Designing an antibody Fv against a bacterial DUF3795 domain-containing protein

The starting design is an antibody Fv that rests both its variable domains on the target, a bacterial DUF3795 domain-containing protein.

Target sequence: MIAYCGINCDECPSYTGTITGDETLLAKMNEAFGNGKTDATDFVCLGCKYDDVKLIATDCARCAIRSCAKAKGKDFCATCDEFETCDTMKPYRGDGTATRDKRNAFLRAKNIRANG

Starting design: VH: QVQLQQSDAELVKPGASVKISCKASGYTFTLLPMHWAKQKPEQGLEWIGYIDPKYGETKYNEKFKGKATLTADKSSSTAYMQLNSLTSEDSAVYFCKRLGLVHWGQGTTLTVSS VL: DIQMTQSPASLSVSVGETVTITCRASENIYDYLAWYQQKQGKSPQLLVYAASKLLDGVPSRFSGSGSGTQYSLKINSLQSEDFGSYYCQHYYKYPETFGGGTRLEIK

Backbone model:
């Protein structure tokens, strides 16, 4: 399952922990990414393409990429004419500031674009 | 070990009500919503609704509004489904299922017979 | 509501054969598609989620495929323990709905 931005949800502990009901995976997400006011329920996530934002992780529910892709009726940002230049995907481009996960998502999105 | 233990089979008369329980163990009960489904042999599976035990929120399939009422008791880690105004069309196996796709109760057979 | 059309309704096959079961959604479900096996008198057991992701512990002879509105479950080299009923389910939005099922019987 590939997100709008190219992230693979099948590799995300939030998604796999939600699907399998593995409390340990969700607790680990809160431990790594929580802010002391969160708990494991904040990391319940069925992926950013899920219909109800209540079952998407809080940061994913507020994602500008998700909002833009949904508004444009795109299954992926990779199919947008502005994919290579838009400010929304800037944190994902390999300009030296992207994390490994964001860079991998961008490369996966480029492969979707090249083949589709 | 996650376990969802449902109450025993019920034989009831038309017009009655029944309350089916689903006791959860092996995880934090308030972490994930509890879902319910109905299965008739010739009709397959139907989603009834869910209850989020952390906040008490419910959502129902429109087909089951007024028929089913979902509740939860945090102190006993138990979810409940009450079915009202029973008819022979309510005869089925009912499952609780935790949010996700993996953990189902063993099913509760309801027989509505005059 | 999203309707799930599953076919065939039943199959009679021999051990060692390859089986394909199909499921069509009335609208795009974005790979939010699960496959279950159900033995008589038991609850459904998950085989595949996200259309193609095999649950850990499920034999590799099971595979899921498809996208959009068209999805399939394939069972290669059928084993005696594979007989029972199979259901697809979308979990994209509420209400979640199930296919009508496929009863897989030994020939």
């Amino acid at each position: 399952m590939i997100a709008y931005c190219g992230i693979n949800c099948d590799e995300c502990p939030s998604y796999t922990g939600t699907i399998t009901g593995d409390e340990t995976l969700l607790a680990k997400m809160n431990e790594a990414f929580g802010n002391g006011k969160t708990d494991a329920t904040d990391f319940v996530c069925l992926g950013c393409k899920y219909d109800d934002v209540k079952l998407i992780a809080t940061d994913c529910a507020r994602c500008a990429i998700r909002s833009c892709a949904k508004a444009k009726g795109k299954d992926f940002c990779a199919t947008c004419d502005e994919f290579e230049t838009c400010d929304t995907m800037k944190p994902y481009r390999g300009d030296g500031t992207a994390t490994r996960d964001k860079r991998n998502a961008f490369l996966r999105a480029k492969n979707i674009r090249a083949n589709g | 070990q996650v376990q969802l233990q449902q109450s025993d089979a019920e034989l009831v008369k038309p017009g009655a009500s029944v309350k089916i329980s689903c006791k959860a163990s092996g995880y934090t009960f308030t972490l994930l919503p509890m879902h319910w489904a109905k299965q008739k042999p010739e009709q397959g599976l139907e989603w009834i609704g869910y209850i989020d035990p952390k906040y008490g929120e419910t959502k129902y399939n429109e087909k089951f509004k007024g028929k089913a009422t979902l509740t939860a008791d945090k102190s006993s880690s138990t979810a409940y489904m009450q079915l009202n105004s029973l008819t022979s069309e309510d005869s089925a196996v009912y499952f609780c299922k935790r949010l996700g796709l993996v953990h189902w109760g063993q099913g509760t057979t309801l027989t509505v017979s005059s | 509501d999203i309707q799930m059309t599953q076919s065939p309704a039943s199959l009679s096959v021999s051990v060692g054969e390859t089986v394909t079961i199909t499921c069509r959604a009335s609208e795009n479900i974005y790979d939010y598609l699960a496959w279950y096996q159900q033995k008589q008198g038991k609850s459904p057991q998950l085989l595949v989620y996200a259309a193609s992701k095999l649950l850990d512990g499920v034999p590799s002879r099971f595979s899921g495929s498809g996208s959009g509105t068209q999805y399939s479950l394939k069972i290669n080299s059928l084993q005696s323990e594979d007989f029972g009923s199979y259901y697809c389910q979308h979990y994209y939005k509420y209400p979640e709905t199930f296919g009508g099922g496929t009863r897989l019987e030994i020939k």

Numbering is sequential along each chain. VH meets the target around Ile19 to Leu26 and Asp39 to Val44, and reaches its Lys54 and Leu55. VL lies against target Met1, Tyr15, Ile19 and the loop from Leu46 to Asp51. All structures and outcomes here are computed predictions, with no assay behind them. Each candidate is compared with the parent, the best design so far.

1. Problem: VH Glu57 forms a salt bridge with target Lys54. Is it correct to say that VH E57D is predicted to outperform the parent? Solution: No, the two are on par. The shorter Asp57 holds no steady contact, which suggests that the bridge contributes little.

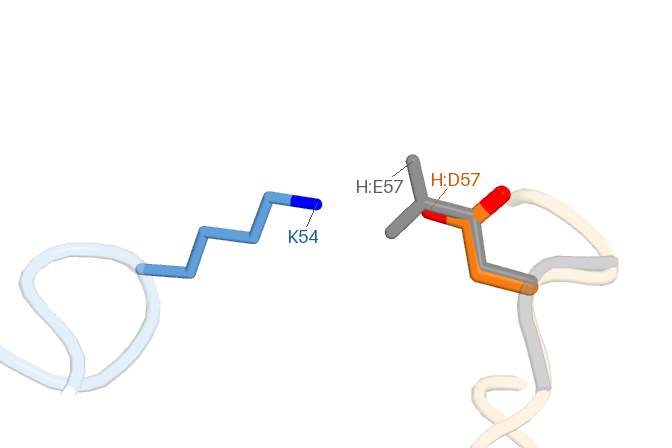
VH E57D beside target Lys54, with the old side chain in gray, the new one in orange and the target in blue. Throughout, dashed lines are the polar contacts of just the one model drawn; the text counts only contacts that most of the models share.

2. Problem: VL Ala50 packs against target Met1. Is VL A50V a predicted improvement? Solution: No, it is a step backward. Val50 touches target Tyr15 as well as Met1, while VL Tyr92 stops packing against target Asp51. The branched side chain may crowd this spot and shift the neighbouring loops.

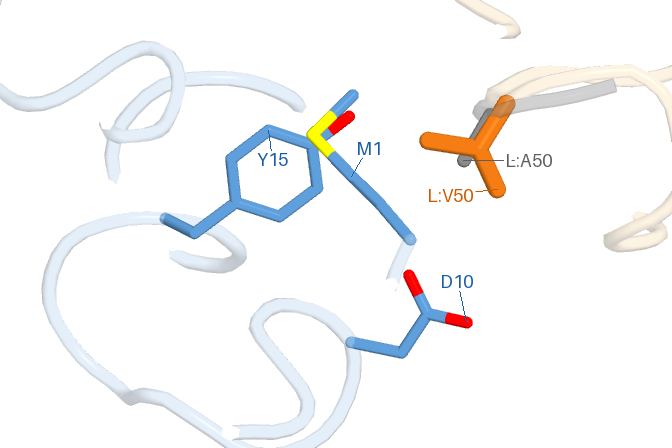
VL A50V with target Met1, Asp10 and Tyr15.

3. Problem: VH Lys54 makes a salt bridge with target Asp39 and a hydrogen bond to Thr41. VL Tyr91 hydrogen-bonds to target Tyr15 and lies against Ile19. What is the verdict on VH K54R/VL Y91S? Solution: Neutral, with predicted binding about unchanged. Arg54 keeps the positive charge and the lysine's partners, whereas Ser91 only grazes target Tyr50. The aromatic ring seems dispensable, unless the arginine offsets its loss.

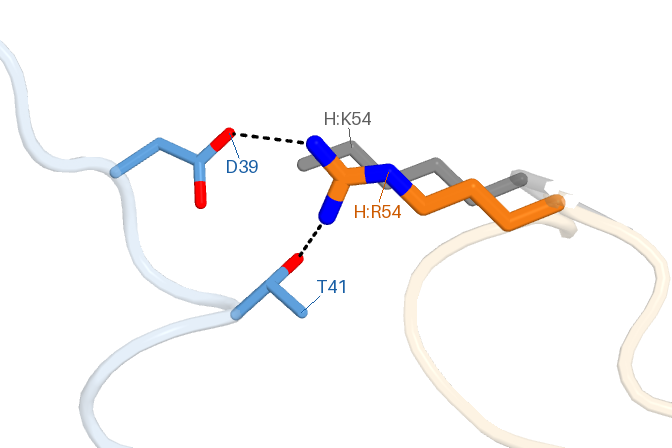
VH K54R with target Asp39 and Thr41.

4. Problem: VL Tyr30 rests on target Lys49. Is VL Y30N predicted to improve on the parent? Solution: No, they are roughly equal. Asn30 still meets Lys49, although VL Tyr92 loses its packing with target Tyr50 and Asp51. A smaller polar residue apparently serves as well as the ring.

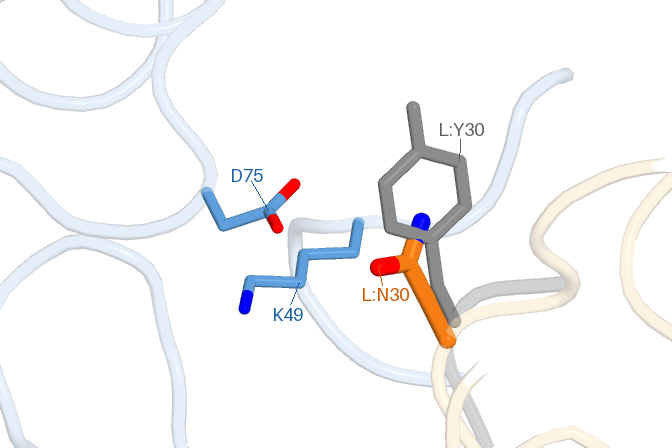
VL Y30N with target Lys49 and Asp75.

5. Problem: VL Tyr92 packs against target Tyr50 and Asp51, with a backbone-to-backbone hydrogen bond to the latter. VL Lys93 also touches Asp51. How does VL Y92H/K93R affect predicted binding? Solution: Hardly at all. His92 keeps the backbone bond and trades the packing for a hydrogen bond to the backbone of target Lys49. Arg93 stays against Asp51, and VH Leu99 gains target Thr18. Main-chain pairing can survive a change of side chain, which may explain the tolerance.

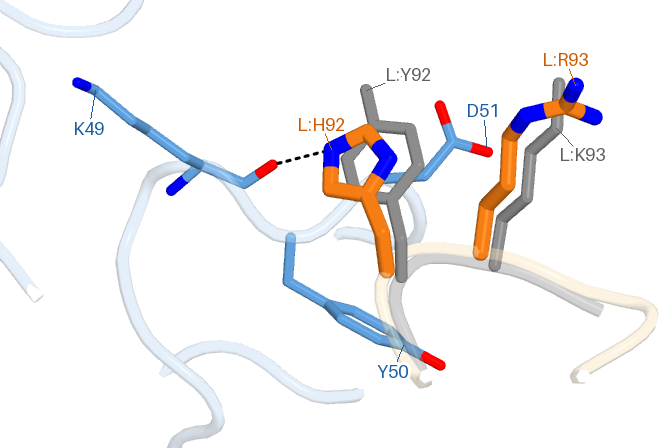
VL Y92H/K93R with target Lys49, Tyr50 and Asp51.

6. Problem: VL Tyr94 leans on target Leu55. Would you expect VL Y94I to outperform the parent? Solution: It does in the prediction, and becomes the new parent. Ile94 merely brushes target Tyr50, and VL Ala50 leaves target Met1. However, VH Tyr50, Lys54 and Leu99 now pack against target Leu55, Thr41 and Thr18, respectively. Removing the bulky ring probably lets VH settle closer.

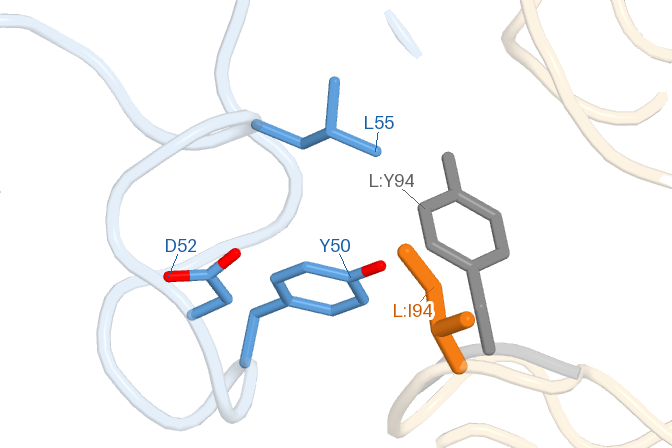
VL Y94I with target Tyr50, Asp52 and Leu55.

7. Problem: VH Leu31 nestles among target Glu23, Leu26, Ala40 and Thr41. VH Leu101 touches target Ile19, and their backbones share a hydrogen bond. Is VH L31I/L101V an improvement in predicted binding? Solution: No, it is a setback. Ile31 retains Glu23 and Thr41 but loses Leu26 and Ala40, while Val101 preserves the Ile19 contacts. Both new side chains branch close to the backbone and may fit less easily, but either could be responsible.

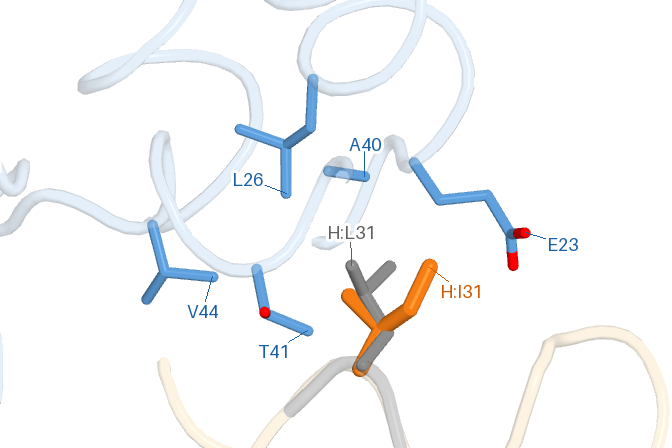
VH L31I with target Glu23, Leu26, Ala40, Thr41 and Val44.

8. Problem: VH Gly100 skims target Thr18 and Ile19, and VL Tyr91 engages target Tyr15 and Ile19. What is the verdict on VH G100M/VL Y91D? Solution: Unfavourable, with weaker predicted binding. Met100 packs against Ile19, and Asp91 scarcely reaches target Tyr50. VH Leu99 exchanges target Thr18 and Leu55 for Leu46, and VH Leu101 loses its backbone bond to Ile19. Since serine at VL 91 was tolerated in candidate 3, losing the ring seems an incomplete explanation. Methionine may distort the loop, or aspartate may place a charge in nonpolar surroundings.

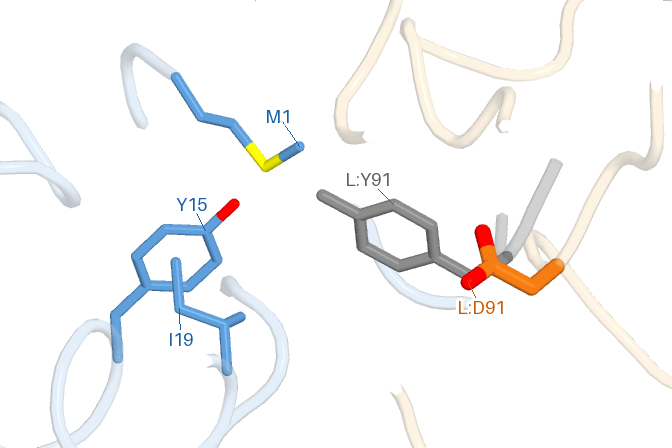
VL Y91D with target Met1, Tyr15 and Ile19.

9. Problem: In the present parent, VL Tyr30 hydrogen-bonds to target Asp75. Does the prediction put VL Y30S ahead? Solution: No, about level. Ser30 lacks that bond and only lightly touches target Met1 and Lys49. VL Ala50 regains Met1, while VL Tyr92 loses target Tyr50. Again, the tyrosine at VL 30 appears replaceable.

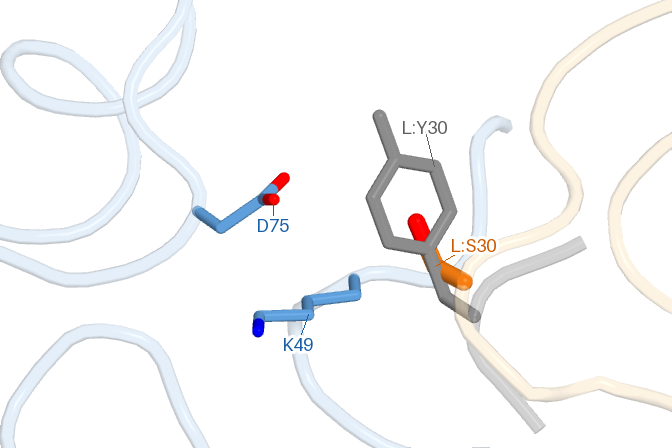
VL Y30S with target Lys49 and Asp75.

10. Problem: VH Tyr27 grazes target Glu23, and VH Leu31 sits among target Glu23, Leu26, Ala40 and Thr41. How is predicted binding affected by VH Y27K/L31R? Solution: It isn't, really. Lys27 finds no lasting partner, and Arg31 gives up the leucine's packing to take over the salt bridge to target Asp39 from VH Lys54. VH Arg98 loses target Gly21, but VH Phe29 gains Gly21 and Glu23, and VH Leu32 gains target Thr41. These exchanges seem to cancel out.

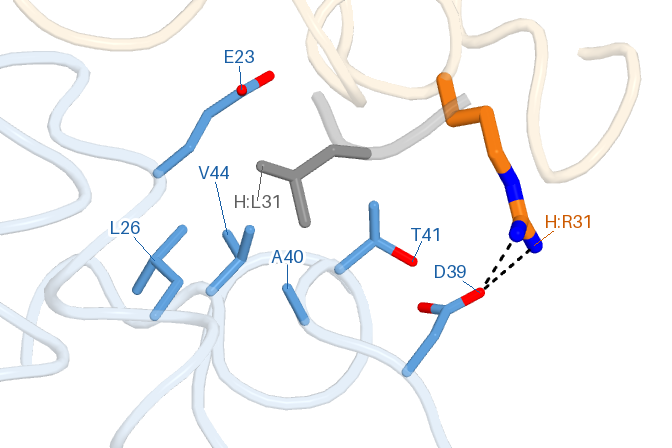
VH L31R with target Glu23, Leu26, Asp39, Ala40, Thr41 and Val44.

11. Problem: VL Tyr30 bonds to target Asp75. VL Tyr32 packs against target Met1, Leu46, Lys49 and Tyr50, and hydrogen-bonds to the backbone of Leu46, Gly47 and Tyr50. Is it correct to say that VL Y30S/Y32G is predicted to outperform the parent? Solution: Yes, and it becomes the parent, with VL Y94I retained. Gly32 has only a glancing contact with Met1, but Ser30 packs against Lys49, and both it and VL Asn28 hydrogen-bond to Asp75. VH Tyr50 gains a hydrogen bond to target Asp52 and VH Leu99 reaches Leu46, though VL Tyr92 loses target Tyr50. Because Y30S alone was neutral, the gain points to Y32G, by itself or together with the serine. For all its contacts, Tyr32 may have held the partners apart.

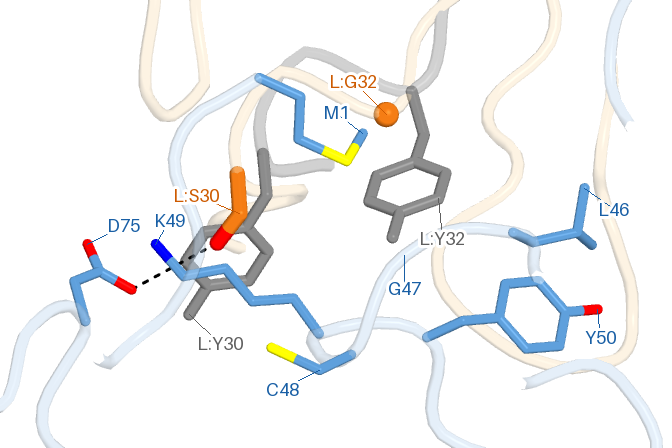
VL Y30S/Y32G with target Met1, Leu46 through Tyr50, and Asp75.

12. Problem: VH Leu31 still contacts target Glu23, Leu26, Ala40 and Thr41. Is VH L31N a predicted improvement? Solution: No, it is on par. Asn31 hydrogen-bonds to Glu23 and packs against Thr41. VH Tyr27 and Tyr50 pick up target Glu23 and Asp52, respectively, and the VL Ile94 backbone bonds to target Asp51. Polar contacts can apparently replace the leucine's packing, so lost packing may not be the whole story in candidate 7.

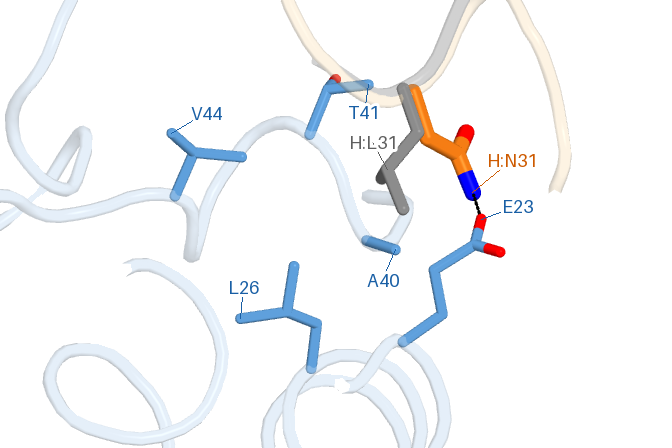
VH L31N with target Glu23, Leu26, Ala40, Thr41 and Val44.

13. Problem: VL Asn28 and Ser30 both hydrogen-bond to target Asp75, and Ser30 also touches target Lys49. What is the verdict on VL N28S/S30G? Solution: Unfavourable, as predicted binding weakens. Neither new residue keeps a steady contact. VL Tyr91 loses target Met1, and VL Tyr92 loses Lys49 and its backbone bond to target Asp51. New packing by VH Tyr50, VL Asp31 and VL Ile94 does not compensate. The pair probably unmoors CDR-L1 from Asp75, and another glycine near VL Gly32 may loosen the loop further.

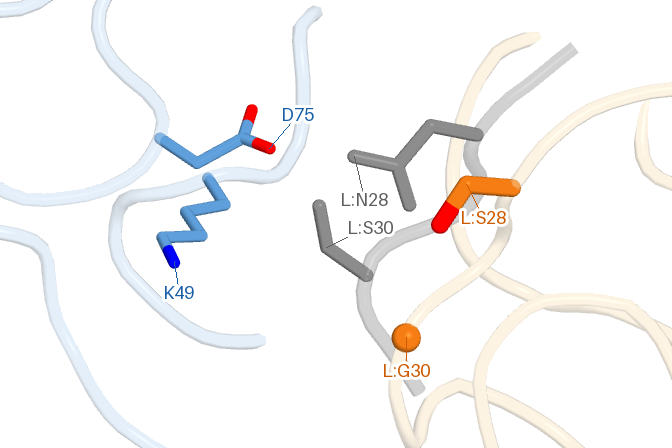
VL N28S/S30G with target Lys49 and Asp75.

14. Problem: VH Glu57 remains paired with target Lys54. On this parent, is VH E57D predicted to be an improvement? Solution: No, they are roughly equal. This time Asp57 keeps the salt bridge and packs against the lysine, while VH Tyr50 adds packing with target Asp52. Aspartate is neutral with or without the bridge, again suggesting a minor interaction.

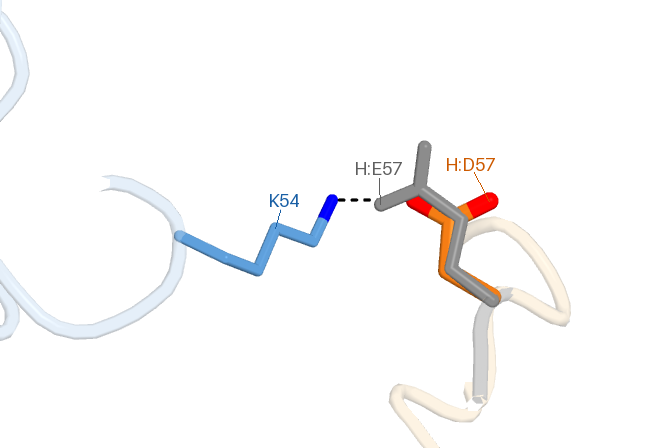
VH E57D with target Lys54.

15. Problem: VH Pro33 makes only slight contact with target Leu55. How does VH P33L affect predicted binding? Solution: Very little. Leu33 packs against target Lys54 and Leu55, and other gains include a salt bridge from VL Lys53 to target Asp10. Meanwhile, VH Leu31 loses target Leu26, VH Leu99 loses target Leu46, and VH Lys54 loses its hydrogen bond to target Thr41. The added bulk seems to redistribute contacts without improving the fit.

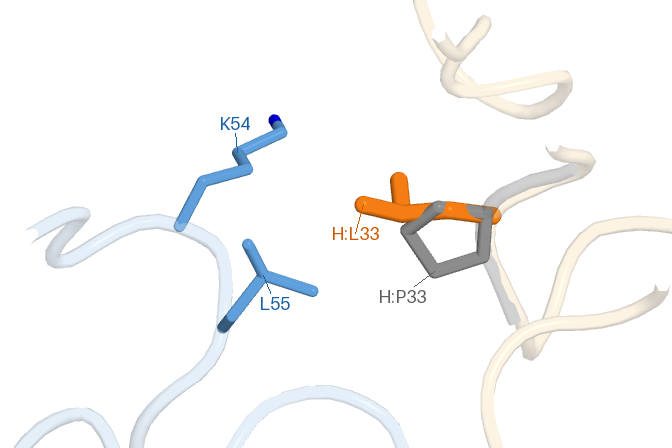
VH P33L with target Lys54 and Leu55.

The best design overall is candidate 11, carrying VL Y30S/Y32G/Y94I. Its interface is confidently modelled, and its predicted binding is far better than that of the starting design.

Final design: VH: QVQLQQSDAELVKPGASVKISCKASGYTFTLLPMHWAKQKPEQGLEWIGYIDPKYGETKYNEKFKGKATLTADKSSSTAYMQLNSLTSEDSAVYFCKRLGLVHWGQGTTLTVSS VL: DIQMTQSPASLSVSVGETVTITCRASENISDGLAWYQQKQGKSPQLLVYAASKLLDGVPSRFSGSGSGTQYSLKINSLQSEDFGSYYCQHYYKIPETFGGGTRLEIK

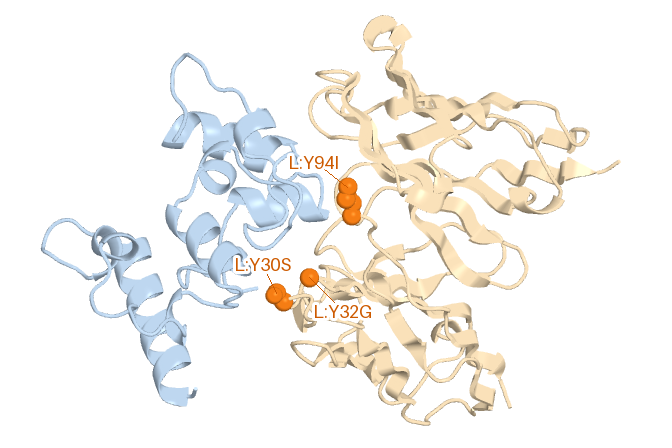
The final complex, with the target in pale blue, the binder in pale orange and side chains that differ from the start as orange spheres.

For this target, the predictions favour less bulk in VL: isoleucine over tyrosine at 94, and glycine at 32 alongside serine at 30. In that setting, the polar VL Asn28 and Ser30 hold target Asp75, VH Tyr50 meets target Asp52 and Leu55, and the nonpolar VH Leu99 covers target Thr18, Leu46 and Leu55. They also favour preserving the backbone bonds from VH 101 to target Ile19 and from VL 92 to target Asp51. Lysine or arginine at VH 54 suits target Asp39, while VH 31 accepts leucine or asparagine and VH 57 accepts either acidic residue.

The changes to avoid are valine at VL 50 and the combinations VH L31I/L101V, VH G100M/VL Y91D and VL N28S/S30G, whose members were not tested separately. Overall, the predictions favour leaving room for both domains to settle against the target over giving any one residue more contacts.